# A nanobody against an acidic strand of a restriction endonuclease

An exposed β-strand offers backbone hydrogen bonds to any partner that can lie alongside it, but water offers them too. When the strand's side chains mix hydrophobic groups with carboxylates, a binder must cover the former without leaving the latter stripped of water and unpaired. This was the problem posed by a site on a restriction endonuclease from a Chloroflexota bacterium.

Target sequence: MSAPGPLDLPAVLSALAEQRPVFHSEADFQHALAWAIRERHPNMKVRLEYAVTLDGKRGHVDIRLDDADGPKVVELKYWTRELDLIVDDEEYRLREHGREPLARYDLWRDIARIERLIDDKLVGGGHIVALTNVQGYWNAGRPGTIDEGLRIHEGHVVHGSLSLSPKAKPGTTKGREKPIELRGSYVTRWRPYSQPAEVPGGEFRYLLLDVGAGLRAS

Starting nanobody (VHH) sequence: QVQLVESGGGPVEAGGSLRLSCAASGRTFSIATMAWFRQAPGKEREFLSVLSWESGSTSIADSVKGRFTMSRDPAKITVYLQMNGLKPEDTAVYYCAATDFPIVRGIPRARHFDDWGQGTQVTVSS

This is the structural model for those sequences.
Amino acid sequence: MSAPGPLDLPAVLSALAEQRPVFHSEADFQHALAWAIRERHPNMKVRLEYAVTLDGKRGHVDIRLDDADGPKVVELKYWTRELDLIVDDEEYRLREHGREPLARYDLWRDIARIERLIDDKLVGGGHIVALTNVQGYWNAGRPGTIDEGLRIHEGHVVHGSLSLSPKAKPGTTKGREKPIELRGSYVTRWRPYSQPAEVPGGEFRYLLLDVGAGLRAS
Amino acid sequence: QVQLVESGGGPVEAGGSLRLSCAASGRTFSIATMAWFRQAPGKEREFLSVLSWESGSTSIADSVKGRFTMSRDPAKITVYLQMNGLKPEDTAVYYCAATDFPIVRGIPRARHFDDWGQGTQVTVSS
């Protein structure tokens, strides 16, 4: 099998959604996506939980991809609300992830980390894929919340220095006190993934953000 | 807890028709999926049909497709199994089942259902 061309995550995710409309966990999603990438792009090297070092600190990226165009990374988020269902004789029992302000902070922190990897010439580009059945991520929220500037709702433009509000309770922001400094400007747009059931939590959408976008356009 | 009561069974001649009913009561707001199964003597329960309560959509097992139809009356919280062209091999106890979560794609299994009726006997004479 030969690859049809450059990495096409929307196409990979569309095909994956037909086979796997829901996942047990972020790890399940990670493995399924890695397999789907490998199937569509058989010459691409795919590695999971790839070790990296930034500022002398060791960490990992969820997926590292290598092909003739050089290394790329994909970071994943799988945020759920409660949903119980059976798909193809397999039982799924999803729990509420919660803590949306912290999840939003962590997403932008991962974007900034990918920007640093690119700056250090460790990778040529990267992507974030956030998959969720929580409507609050793609809908606008109330003004004045601790995460107002971090929101990822449909059409939101995000750039510059991002932080949780200094008015947040200290326990809420522990470990997330630092502002996130973005080099790029991002527009958050949600795409449909699946709707296995017509119940609360039965619709999934994904956010795809490209870091270093346009460098690989043919 | 949901209580299910089947009715409409009985003797019928081959080629005949019956309509089974299953009325639900109790905590019926939690029902997401309802199904019909049957169990012939000495055999395991066999899936026949399933209905998604939210959408009203149904699916029918291949073995009875074209002869059996599932439907509902939301006002009465009741599902039906219309059985046409009955054969002696359709002789069985017919069960209604319910669960509070969606079951999509694949063949629903008896273990997926939390609430069961006591069953109604259908006997098809040759």

All structures and outcomes here were computed, and none was measured experimentally. Numbering runs sequentially along each chain and follows no antibody scheme.

In the starting model, the binder's CDR3 lay along target residues L83 to V87, with binder P102 and V104 pairing their backbones with target I86 and D88. Further along CDR3, R105, R109, R111 and H112 met the acidic target loop of D88 and D89, while E54 in CDR2 rested against target E198. Each trial was made on the best design so far, called the template.

## The strand pairing and the acidic loop

Trial 1 combined P102S, V104I, R105G and G106P in CDR3, and computed binding went down sharply. The original stretch had supplied the backbone pairing and covered target L85, V87, A197 and V199. The variant could not be placed reliably. Glycine removes the charge at binder position 105 and proline restricts the backbone at 106, but the trial could not apportion the blame.

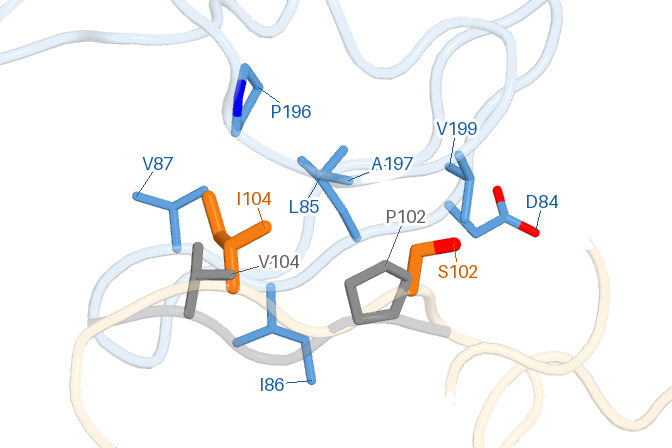
P102S and V104I near target L85, I86, V87 and A197, with old side chains in gray, new ones in orange and target residues in blue. These views use one predicted model apiece and draw its polar contacts as dashes; the description keeps to bonds found in a majority of the models.

Trial 2 made the single substitution R105K, which came out far behind in the prediction. The binder's arginine had formed a salt bridge with target D88, lain against P21 and hydrogen-bonded to the backbone of E18 and Q19 at the end of a helix. With lysine, no dependable binding mode emerged. Since the charge was unchanged, the likely requirement was the flat guanidinium group, which can donate hydrogen bonds in several directions and so link helix and loop.

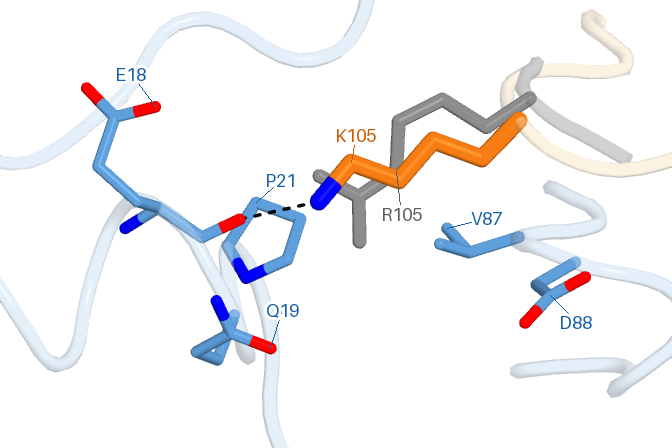
R105K among target E18, Q19, P21 and D88.

With R105Y, R109Y, R111N and H112R in trial 3, computed binding fell steeply. Besides replacing R105, this altered the binder's cluster around target D89, where R109 and R111 had made salt bridges and H112 a hydrogen bond. The new complex was too uncertain to interpret. Losing R105 might have sufficed, so the result said little about the other positions.

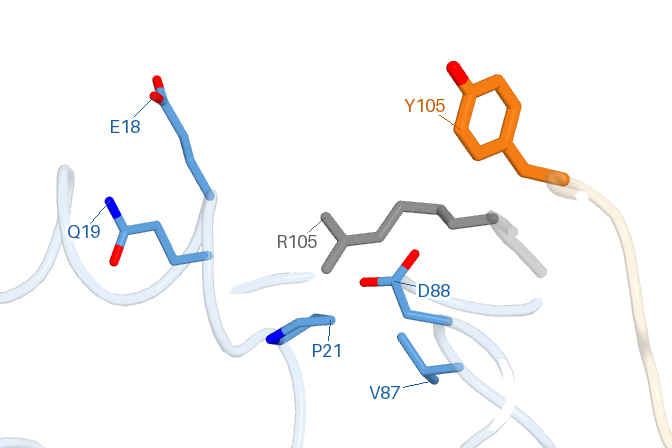
R105Y, overlaid on the template's pose, beside target E18, Q19, P21 and D88.

## The CDR2 edge

Trial 4 introduced E54Q in CDR2 and came out about level in the prediction. The binder's glutamate had rested against target E198, whereas glutamine only grazed it. Neutralizing one of a pair of neighbouring acids might have been expected to help, but no benefit appeared.

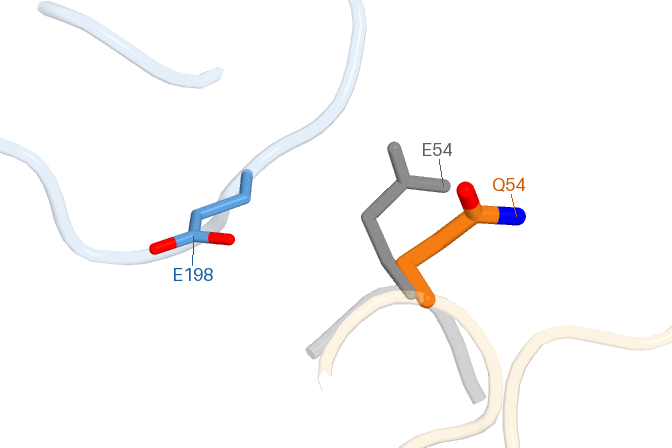
E54Q beside target E198.

E54D, in trial 5, left computed binding essentially unchanged. The shorter acid made only glancing contact with target E198 and V199. Neither the charge nor the reach of the glutamate seemed to matter much, and the starting design remained the template.

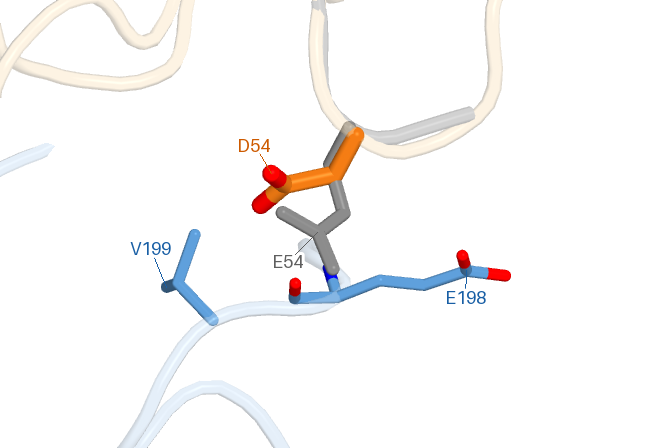
E54D near target E198 and V199.

## The middle of CDR3 and the flanking target loops

In trial 6, V104Y raised computed binding. The binder's valine had packed only against target V87. Tyrosine kept that contact and the backbone bonds to target I86 and D88, and also reached P21 and P196. Aromatic rings sit well against proline, and this broader coverage probably outweighed binder F101 losing its packing against target L85 and I86. The variant became the template.

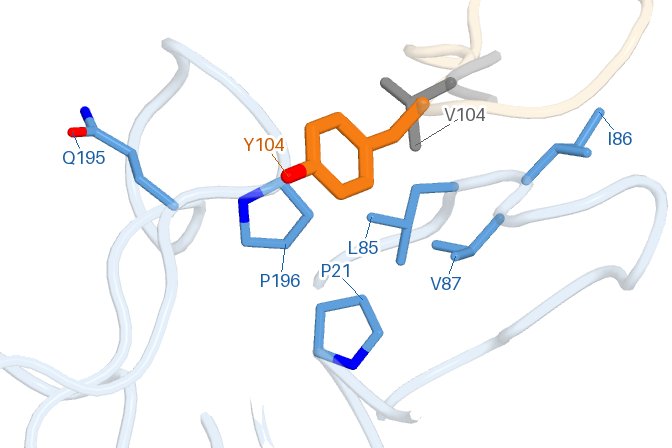
V104Y among target P21, V87 and P196.

Trial 7 brought together Y104H, R105Y, R109Y and H112N, and it finished far behind in the prediction. The replaced residues had covered the target's prolines P21 and P196 and engaged D88 and D89. No trustworthy placement was found to show what the new ones did. The loss of binder R105 was again a plausible cause, though it was not isolated.

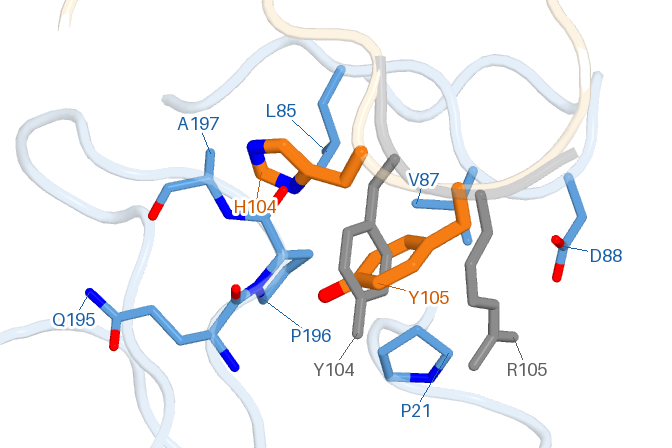
R105Y and Y104H, superimposed on the template's pose, near target P21, V87, D88 and P196.

Trial 8 tested G106K alone, and computed binding dropped a long way. In the template this binder glycine merely brushed target D88, yet the lysine variant had no well-defined position on the target. Lost contacts did not explain it. Glycine may have allowed a turn, or a close approach, that a long side chain could not, even one whose charge suited the nearby acid.

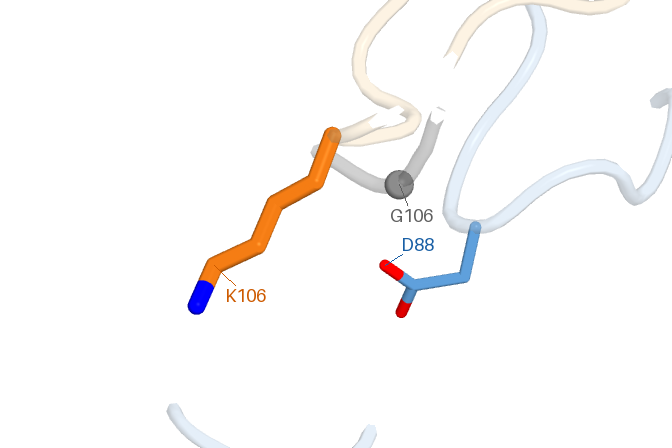
G106K, laid onto the template's pose, beside target D88.

Y104T, in trial 9, came out behind in the prediction. Threonine preserved the backbone pairing and added a hydrogen bond to the backbone of target P196, but gave up the ring's packing against P21, V87 and P196. Binder R111 also lost a hydrogen bond to the backbone of target D89. New packing by binder S55, F101 and R105, against target E198, I86 and V87 respectively, did not compensate. Position 104 appeared to gain more from nonpolar coverage than from an extra polar bond.

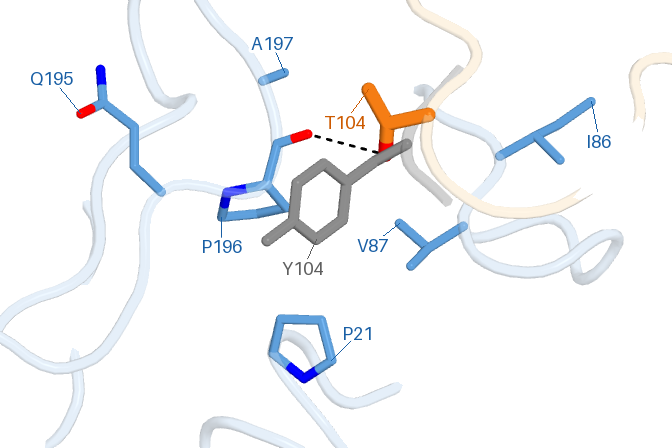
Y104T near target P21, V87 and P196.

Trial 10 carried E54P, Y104W, R105S and G106D, and computed binding went down heavily. No credible complex replaced the template's contacts. Serine could hardly span the gap that binder R105 had bridged, and aspartate at 106 would put an acid near target D88. In such company, tryptophan at 104 could not be judged.

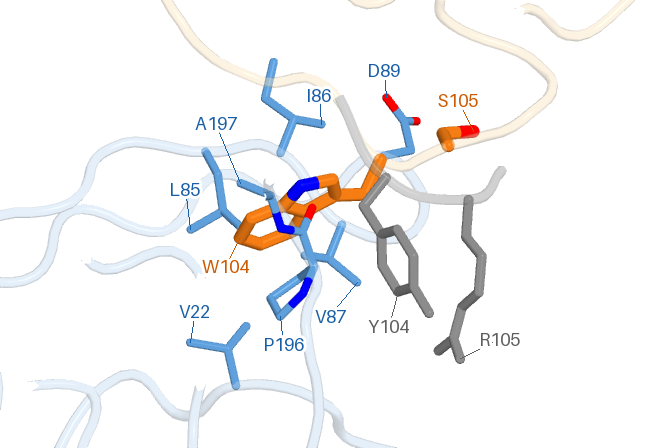
Y104W and R105S, overlaid on the template's pose, near target V22, V87, D89 and P196.

Trial 11 placed S55L in CDR2, and the design fell behind in the prediction. The binder's serine had scarcely reached target E198, whereas leucine lay against it. The added contact was probably a poor chemical match, because a hydrocarbon can shield a carboxylate from water while offering no hydrogen bond in return. The template still carried only V104Y.

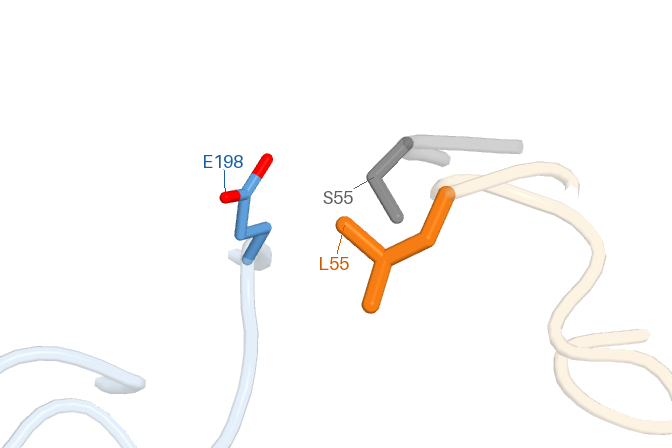
S55L beside target E198.

## The start of the target strand and its neighbours

With F101R in trial 12, computed binding went up by a large margin. The binder's phenylalanine had leaned on target D84. Arginine kept that contact, packed against I86 and formed a salt bridge with target E91. It also approached the like charge of target R93, apparently a tolerable cost for a side chain that could serve both the hydrophobic and the acidic groups here. F101R was carried forward.

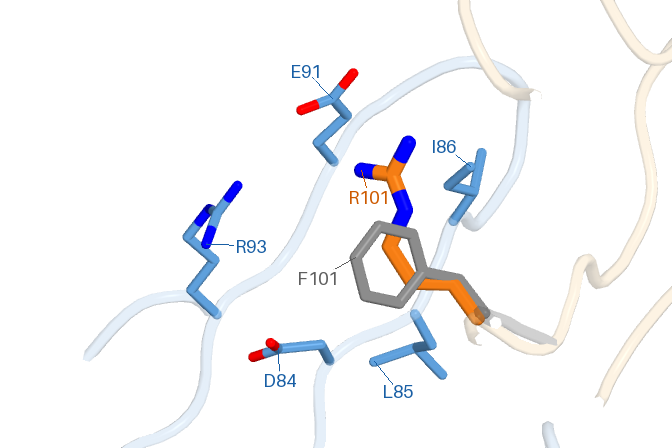
F101R among target D84, I86, E91 and R93.

Trial 13 combined S52V, E54R and S55T in CDR2 with P102Y in CDR3, and it came out ahead in the prediction. Unlike proline, tyrosine has a backbone NH, and Y102 extended the pairing to target D84 while keeping the bond to I86. Its side chain traded target L85 for L83 and stayed against A197 and V199. Binder R54 settled on target V199 and P200, where the template's glutamate had only skimmed E198.

Like the serines before them, binder V52 made no lasting contact and T55 hardly met target E198. Binder R101 gained packing against target L85, and binder D100 formed a salt bridge with target R93 while nearing the like-charged D84. The longer pairing was an attractive explanation, but no substitution was isolated. All four entered the template.

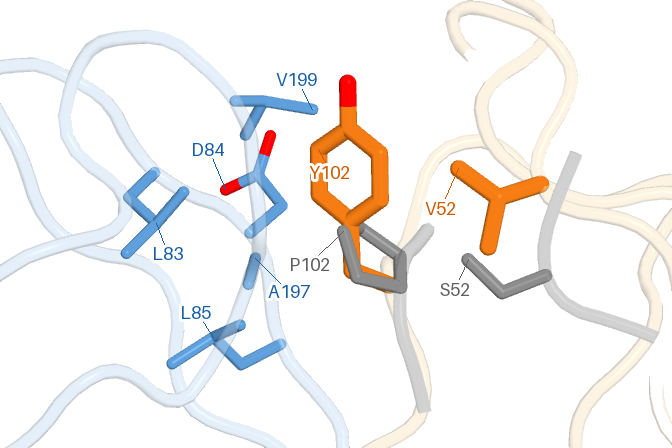
P102Y and S52V, shown with target L83, D84, L85, A197 and V199.

In trial 14, D100A, Y104D, R105S and R111Y sent computed binding far down. The old side chains had made salt bridges to target R93, D88 and D89 and covered the patch around V87. The variant's position was unresolved. Removing those charge pairs while putting a carboxylate on a nonpolar patch offered several possible causes.

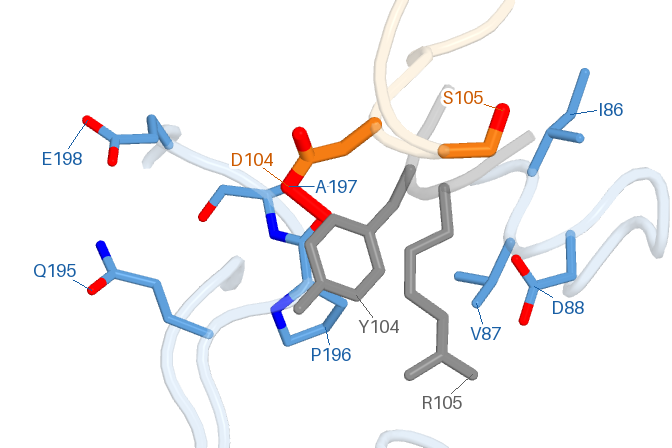
Y104D and R105S near target I86, V87, D88 and P196.

Trial 15 made R101F, Y102T, Y104V and P108G, and it ended far behind in the prediction. Binder F101 kept the arginine's packing partners but lacked the salt bridge to target E91. T102 held the backbone pairing, yet packed against target L85 in place of L83, A197 and V199. V104 touched target V87, P196 and A197 but lost P21 and the backbone bond to D88. Binder position 108 had no stable contact before or after.

New contacts from binder R105 to target V87 and from binder H112 to target E91 did not rescue the design. The decline was consistent with undoing the gains of trials 6 and 12, although the other substitutions may have contributed.

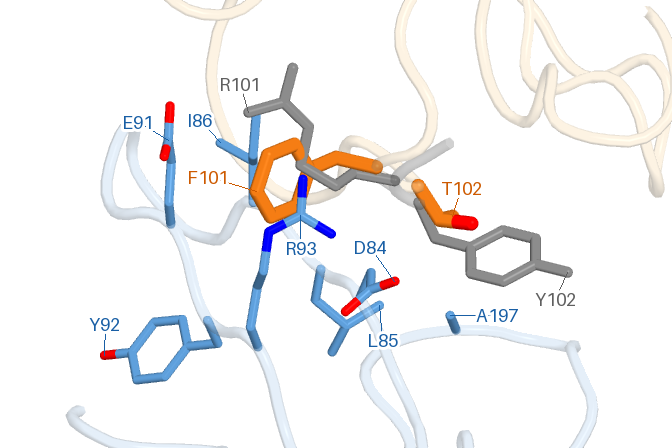
R101F and Y102T among target D84, L85, I86, E91 and R93.

## The interface as a whole

The best design was that of trial 13, carrying S52V, E54R, S55T, F101R, P102Y and V104Y. It came out far ahead of the start in the prediction, with a confidently modelled interface.

Final sequence: QVQLVESGGGPVEAGGSLRLSCAASGRTFSIATMAWFRQAPGKEREFLSVLVWRTGSTSIADSVKGRFTMSRDPAKITVYLQMNGLKPEDTAVYYCAATDRYIYRGIPRARHFDDWGQGTQVTVSS

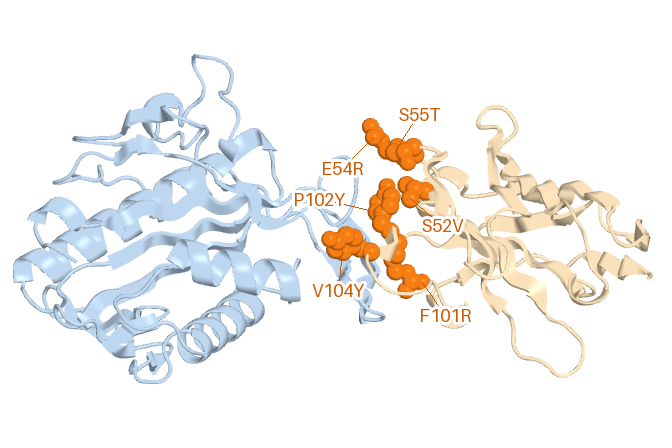
The final complex, with the target in pale blue, the binder in pale orange and the side chains that differ from the start as orange spheres.

The predictions favored a CDR3 whose backbone at positions 102 and 104 paired with target D84, I86 and D88, and whose side chains matched the surfaces on either side. Single substitutions supported arginine at binder position 101 facing target E91, tyrosine at 104 across target P21, V87 and P196, arginine at 105 linking target D88 to the helix end, and glycine at 106. Binder Y102 and R54 were favored only as part of a group. Binder R111 and H112 held target D89, though neither was tested alone.

The predictions argued against replacing binder R105, even with lysine, and against a long side chain at 106, a small one at 104, or leucine at 55 beside target E198. They favored keeping the backbone pairing, covering the target's nonpolar patches with aromatic rings, and meeting its acids with well-placed arginines.